The target is a bacterial TlpA family protein disulfide reductase.

Target sequence: MGVNDKAPDFSVVTDSGRRISRSDFGGRLLVLNFWATWCPPCLEEIPSLEELHKRLSAAGVVVLGISVDNDAEAYRRFLEQARVSFLTARDPEARIASRYGTFKFPETYLIDRHGRVREKIIGTADWTEPELFERVRRLSGET

Starting binder sequence: RRYIDEYPPTEEGLREFLEAYREIIDEYRRRLGREWLRRLYDHLRGYFPEEALRREFRRLFGLR

Here is the predicted structure of the unmutated complex.
Amino acid sequence: MGVNDKAPDFSVVTDSGRRISRSDFGGRLLVLNFWATWCPPCLEEIPSLEELHKRLSAAGVVVLGISVDNDAEAYRRFLEQARVSFLTARDPEARIASRYGTFKFPETYLIDRHGRVREKIIGTADWTEPELFERVRRLSGET
Amino acid sequence: RRYIDEYPPTEEGLREFLEAYREIIDEYRRRLGREWLRRLYDHLRGYFPEEALRREFRRLFGLR
Repeated sequence: MGVNDKAPDFSVVTDSGRRISRSDFGGRLLVLNFWATWCPPCLEEIPSLEELHKRLSAAGVVVLGISVDNDAEAYRRFLEQARVSFLTARDPEARIASRYGTFKFPETYLIDRHGRVREKIIGTADWTEPELFERVRRLSGET
Repeated sequence: RRYIDEYPPTEEGLREFLEAYREIIDEYRRRLGREWLRRLYDHLRGYFPEEALRREFRRLFGLR
């Protein structure tokens, strides 16, 4: 999956039970994060992803964390303790990650309002670091 | 701090990875217990030799 490619569509059931697709986020910038509860590099960035969500959701940024965990109970216990407020869903067969070409975690895709991948962030990031934060904010404001 | 596969697939590389993420690993081991640690172990088997994993996890976490 390269920069400026059309992002693959997907359908997933969120942890609140709602079925959503990538097209449900049209008109917004999607921060699509692939992770797992057993992935220490993934866990390191959760606090800054939560902060990004809290600070930029009103500006049209949606954070969606898609986990490849196949142990539903362990995943649920983790979410209860992590207290994240951004959207989460489980993809235990890694079907969505595979369509995006993500086989290592974490990887995050910035998908603009027209459904194009504008950036792929490889590995752990600090989503509150000023340059990255401003890049996400600028992308969310583009026409 | 690097992707897991950017560490050498050796005992030294494993040690570097575990030390780089030691605080996170210790925090989640405390919160979620031995089952979480075992899933981490199983994931790392794809990147490091089994014997190295057994020795390092035994040394750091008291596992067999």

All structures and binding outcomes described here are computed predictions, and none comes from an experiment.

The first variant changes D to N at position 5, in the binder's N-terminal loop, and predicted binding is stronger. D5 forms a salt bridge with target K104, whereas neutral N5 simply rests against it. Elsewhere, binder F17 gains contact with target P40 and binder L32 with target Q81, while binder R39 leaves target W38. The salt bridge appears dispensable, and the gain may reflect these shifts. N5 is carried forward.

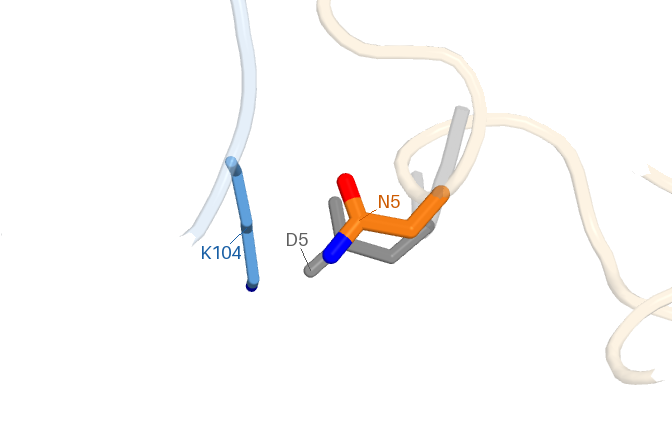
D to N at position 5 beside target K104, with the old side chain in gray, the new one in orange and the target in blue. Dashes in these pictures mark polar contacts in a single prediction; the discussion ignores those that don't recur across predictions.

Changing R to L at position 1 and R to M at position 31 leaves the score essentially unchanged. In the loop, R1 only grazes target E44, and L1 lies against target W38 instead. In helix 1, R31 hydrogen bonds to the backbone of target Q81, while M31 contacts target A82. New nonpolar contacts may roughly offset the lost polar one. Neither edit is kept.

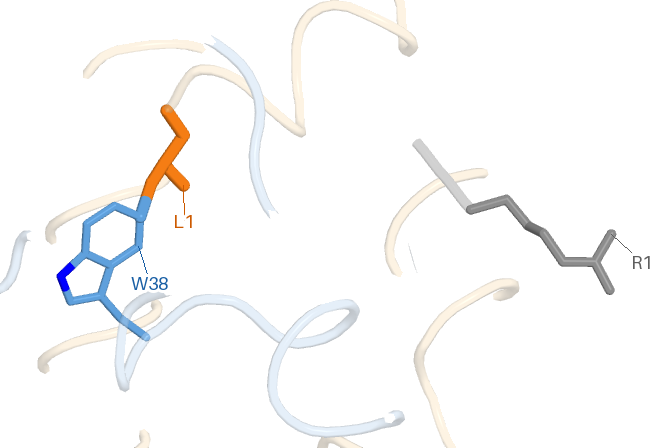
R to L at position 1 near target W38, with the old binder superposed on the new pose.

The variant with F to L at position 17 and H to F at position 43 is strongly disfavored by the calculation. In the best design so far, F17 in helix 1 meets target P40, and H43 in helix 2 meets target W38. The edited binder cannot be placed reliably, so either contact, or both, may be sensitive to side-chain shape. Both edits are dropped.

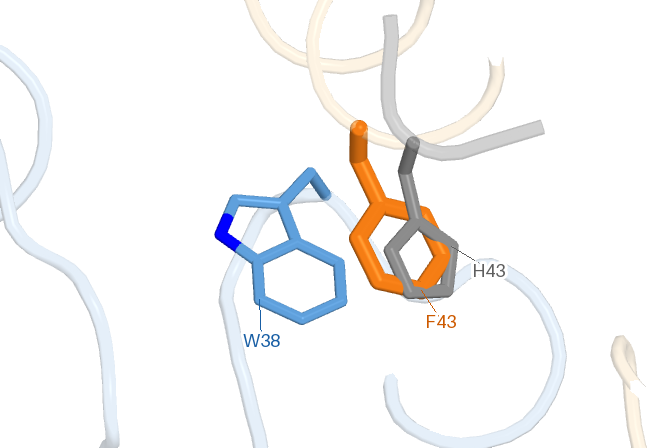
H to F at position 43, shown with target W38.

R to E at position 1, together with Y to R at position 28, gives a large predicted loss. Y28 in helix 1 lies against target L43 and F78, a hydrophobic patch that probably suits an aromatic ring better than a charge. E1 could also be repelled by target E44. With no dependable model of the complex, both explanations remain inferences, and the edits are discarded.

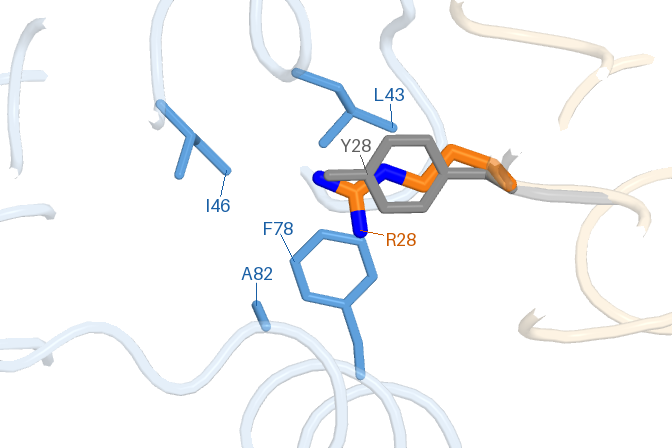
Y to R at position 28 with target L43, I46, F78 and A82, the variant superposed on the earlier design's pose.

With Y to F at position 3 and R to N at position 39, the binder is superior by the score. F3 keeps the loop's contacts with target K104, F105, E107, I122 and G123, but lacks the hydroxyl that hydrogen bonds to target E107. In helix 2, R39 contacts target A74, whereas the shorter N39 contacts target W38. The ring at position 3 seems to sit well without its hydrogen bond, although neither edit can be credited alone. Both are carried forward.

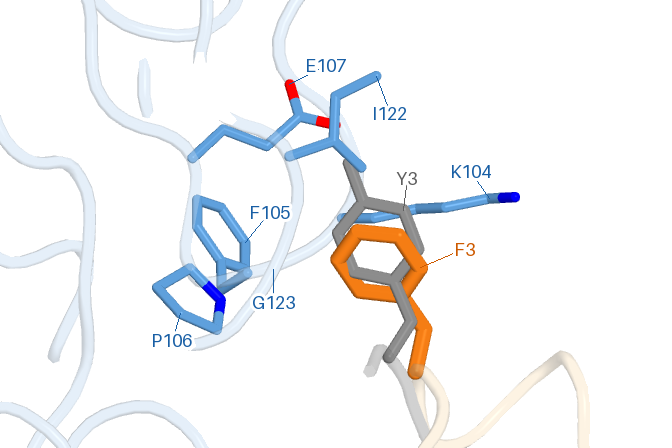
Y to F at position 3 among target K104, F105, E107, I122 and G123.

F to E at position 3 and Y to R at position 28 make predicted binding far weaker, and the binder's placement becomes uncertain. Both edits replace an interface ring with a charge. E3 would put a carboxylate near target F105, I122 and the like-charged E107, while R28 would again face target L43 and F78. Either mismatch could account for the loss, and neither edit is kept.

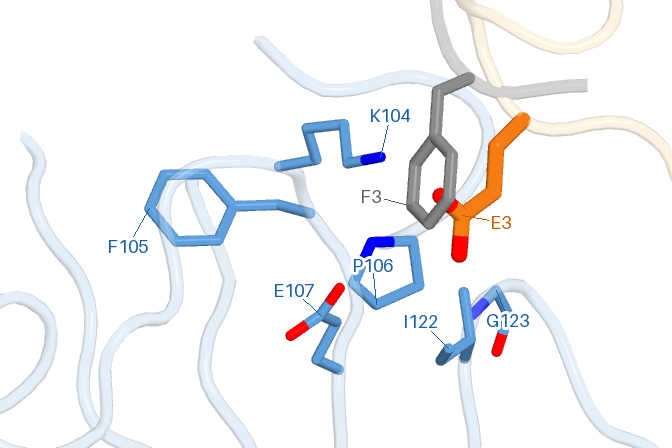
F to E at position 3 among target K104, F105, E107, I122 and G123.

Changing F to Y at position 3 and Y to R at position 41 yields a predicted gain. Y3 recovers its hydrogen bond to target E107 but no longer contacts target G123. Position 41, in helix 2, has no consistent target contact before or after. Binder I24 gains target L43, while binder R31 loses its hydrogen bond to target Q81 and binder N39 leaves target W38. Because gains accompany both directions of the exchange at position 3, the partner edits may matter, though the contacts do not show how R41 would help. This variant becomes the best design so far.

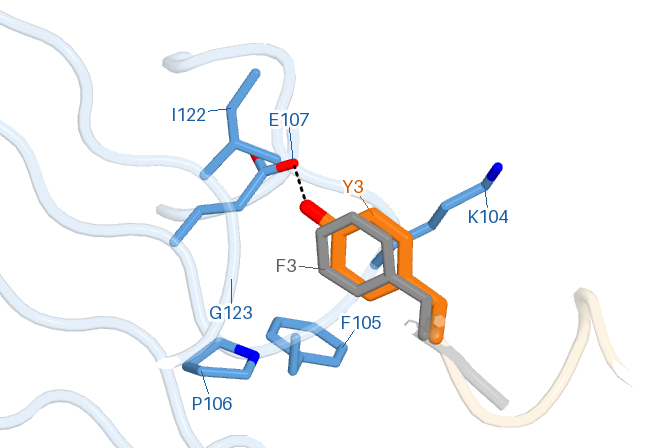
F to Y at position 3 among target K104, F105, E107, I122 and G123.

The variant with Y to W at position 28 and H to M at position 43 is far inferior by the score. W28 retains target L43 and F78 and also reaches target Q81 and A82, while M43 stays against target W38. Binder F17 gains target P41, but binder R1 loses a salt bridge with target E44, and binder W36 loses target L43. The bulkier ring may disturb neighboring interactions, or methionine may be a poor substitute for histidine. The edits are dropped.

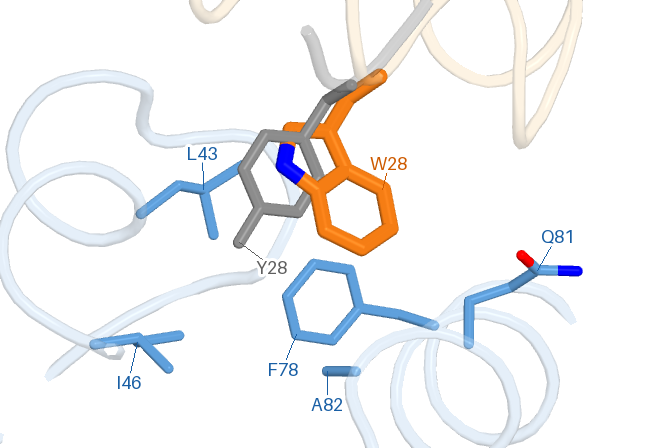
Y to W at position 28 with target L43, I46, F78, Q81 and A82.

On its own, I to A at position 24 causes a large predicted loss. I24 extends from helix 1 to target P40, L43 and E44, and with alanine there the calculation finds no reliable binding mode. A methyl group is probably too small to fill this central site. I24 stays in place.

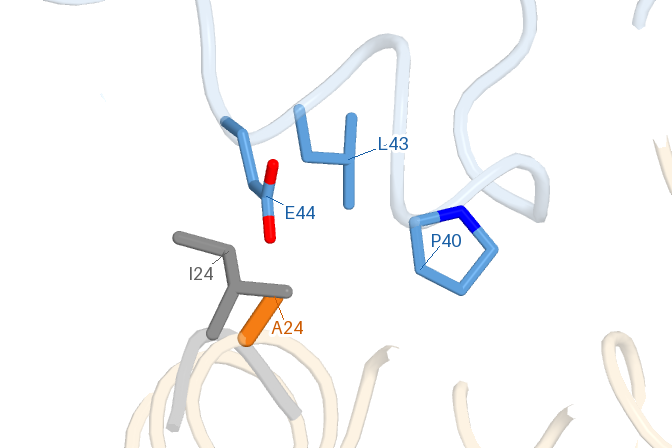
I to A at position 24 with target P40, L43 and E44.

Y to S at position 3 and E to W at position 35 leave predicted binding about the same. S3 gives up the tyrosine's packing and hydrogen bond, and only brushes target K104. In helix 2, the salt bridge from E35 to target R77 gives way to an indole that lies across target A74, R77, F78 and Q81 and hydrogen bonds to the last of these. A gain at one site may cancel a loss at the other. Neither edit is adopted.

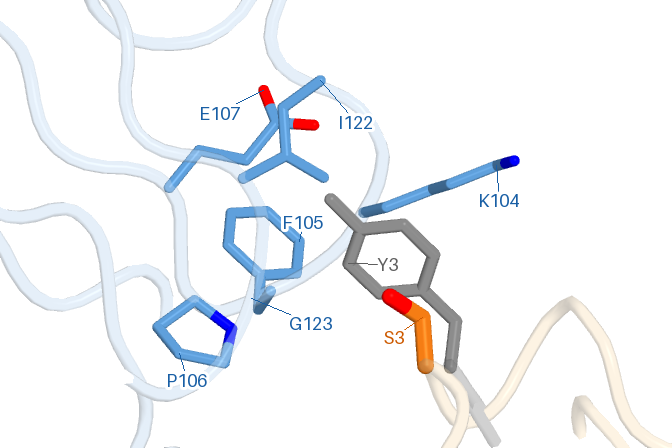
Y to S at position 3 with target K104, F105, E107 and I122.

Combining W to T at position 36 with H to S at position 43 is heavily disfavored by the calculation. W36 hydrogen bonds to the backbone of target T37 and contacts target L43, while binder H43 rests against target W38. Small hydroxyl-bearing side chains probably cannot cover the same surface from helix 2, but the modelled complex is too uncertain to show their contacts. Both edits are discarded.

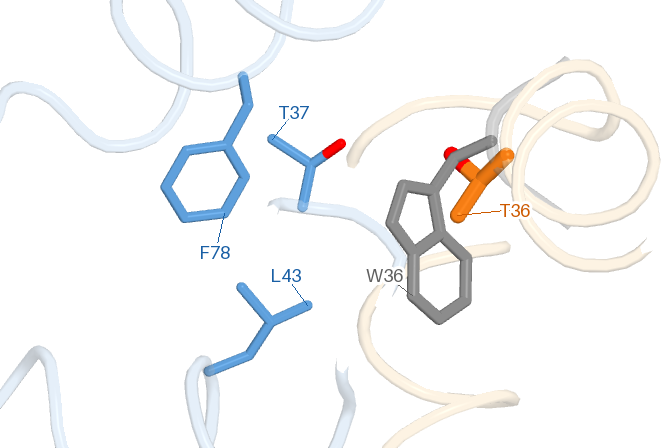
W to T at position 36 with target T37, L43 and F78.

After I to V at position 25, predicted binding is weaker. Both residues contact target P40 from helix 1, so no change of partner explains the result. Removing one methylene may loosen packing against the proline or within the binder. I25 is retained.

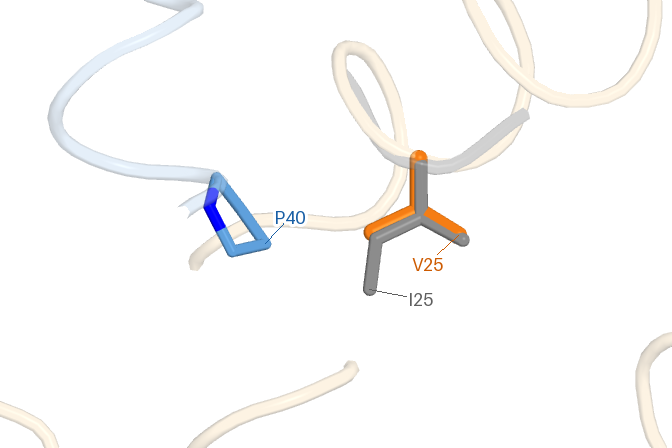
I to V at position 25 beside target P40.

I to V at position 24, paired with R to Y at position 29, is favored by the calculation. V24 reaches target P40, L43 and E44 just as I24 does, and position 29, also in helix 1, makes no persistent target contact with either residue. The contacts do not explain the gain or assign it to one edit. They do suggest that valine, unlike alanine, is large enough for position 24. Both edits enter the best design so far.

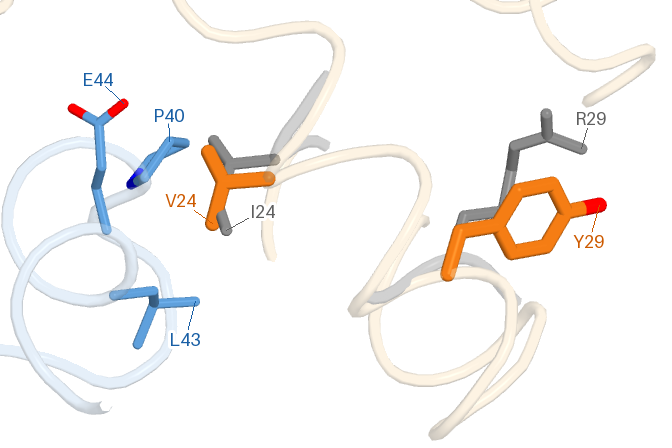
I to V at position 24 and R to Y at position 29, with target P40, L43 and E44.

Y to N at position 21 and V to R at position 24 weaken predicted binding greatly, leaving no trustworthy arrangement of the complex. In helix 1, Y21 covers target P40, P41 and E44, and V24 sits one turn away. Asparagine offers the prolines little nonpolar surface, and arginine is probably too long and polar for the valine's site, despite the nearby acidic target E44. Neither edit is kept.

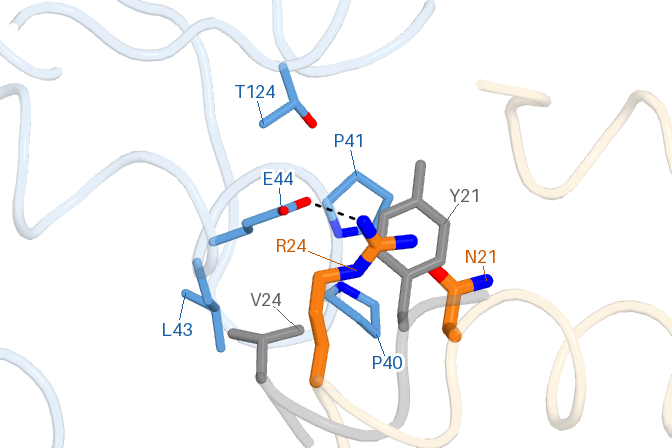
Y to N at position 21 and V to R at position 24, with target P40, P41, L43 and E44.

Pairing Y to W at position 28 with N to A at position 39 produces a large predicted loss. W28 keeps target L43 and F78, adds target I46 and A82, and hydrogen bonds to the backbone of target L43. N39 only skims target T37, W38 and A74, and A39 has no stable partner. Elsewhere, binder Y21 loses target E44, and binder H43 loses its hydrogen bond to target W38. W28 now accompanies a large loss with two different partner edits, suggesting that its bulk costs more than its added contacts return. The variant is set aside.

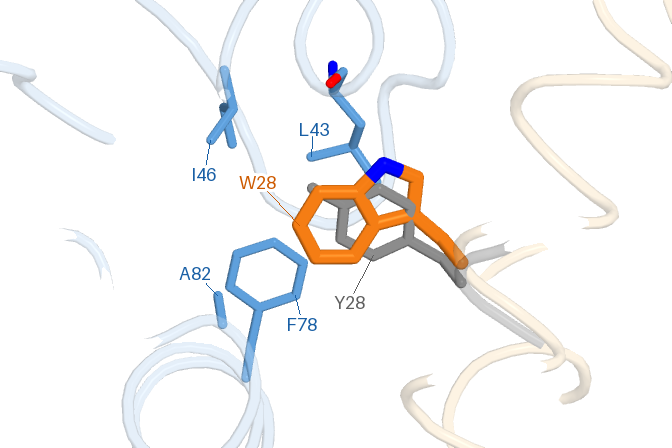
Y to W at position 28 with target L43, I46, F78 and A82.

The single edit R to Q at position 1 is inferior by the score. In the best design so far, R1 forms a salt bridge with target E44, whereas neutral Q1 makes only a glancing contact with target I122. The charge pair appears useful here. The earlier leucine may have been tolerated because the bridge had not formed in that background. R1 is retained.

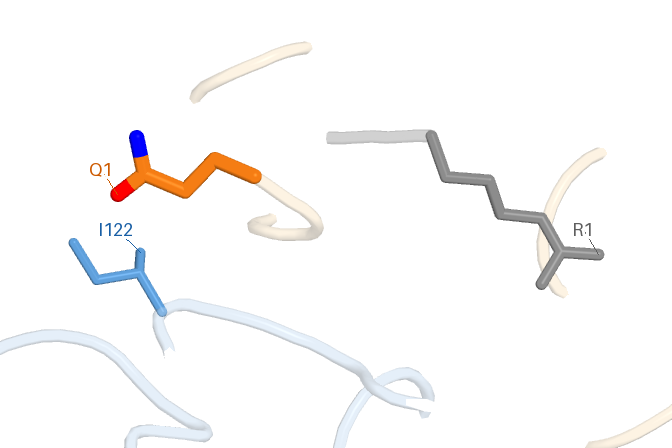
R to Q at position 1 near target I122, with the old binder superposed on the new pose.

With Y to Q at position 21 and E to Q at position 35, predicted binding is much weaker. Q21 still meets target P40 and P41 but loses target E44. Q35 remains against target R77, with a hydrogen bond in place of the salt bridge. Both variants that remove the ring at position 21 fare very poorly, which points to that edit without isolating it. Both edits are dropped.

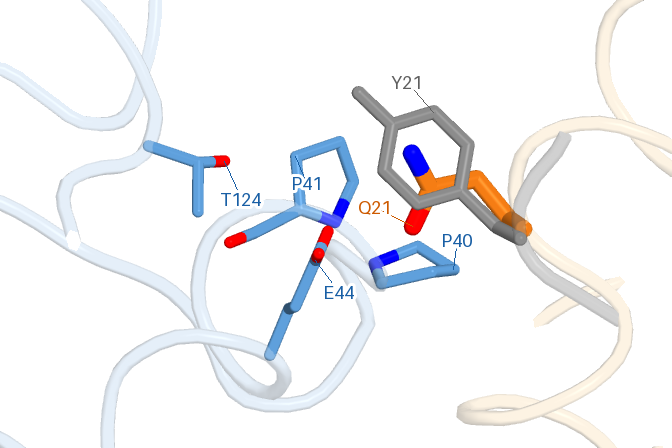
Y to Q at position 21 with target P40, P41, E44 and T124.

The variant with R to M at position 1 and Y to W at position 3 is disfavored by the calculation. M1 contacts target I122, and the salt bridge with target E44 is gone. W3 leaves the tyrosine's site at target K104, F105, E107 and I122 for target W38, C39, P40 and P41, while binder N5 loses target K104. The loop seems to rearrange without recovering what it gives up. Neither edit is kept.

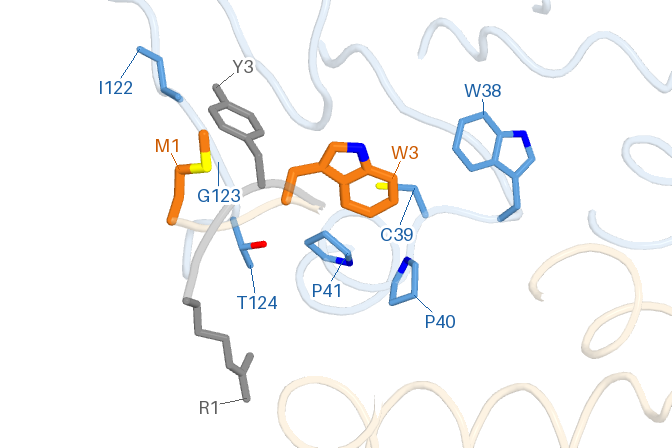
R to M at position 1 and Y to W at position 3, with target W38, C39, P40, P41 and I122.

The overall best design is far superior to the start by the score, and its interface is predicted with confidence. It carries D to N at position 5, I to V at position 24, R to Y at position 29, R to N at position 39 and Y to R at position 41.

Final binder sequence: RRYINEYPPTEEGLREFLEAYREVIDEYYRRLGREWLRNLRDHLRGYFPEEALRREFRRLFGLR

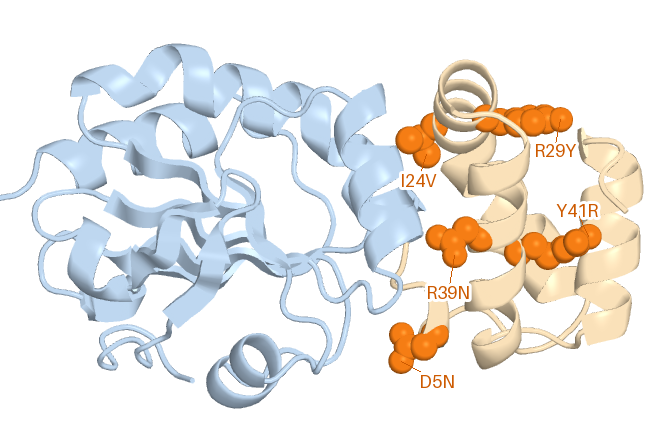
The final complex, with the target in pale blue, the binder in pale orange and side chains that differ from the start as orange spheres.

For this target, the predictions favor a binder that covers target P40, P41, L43 and F78 with closely fitted hydrophobic side chains. On helix 1, that means aromatic F17, Y21 and Y28, valine or isoleucine at position 24, and isoleucine rather than valine at position 25. On helix 2, they favor keeping rings that both pack and hydrogen bond: W36 toward target T37, L43 and F78, and H43 toward target W38. Support for these rings comes from paired edits, so their individual contributions are less certain.

Around this core, the predictions favor tyrosine or phenylalanine at binder position 3, facing target K104, F105, E107 and I122, and asparagine over aspartate at position 5. Binder R1 and E35 supply charges that complement target E44 and R77, respectively. The edits to avoid are those that leave the central contacts underfilled, make them polar or charged, or enlarge position 28 to tryptophan, where touching more of the target accompanies much weaker predicted binding.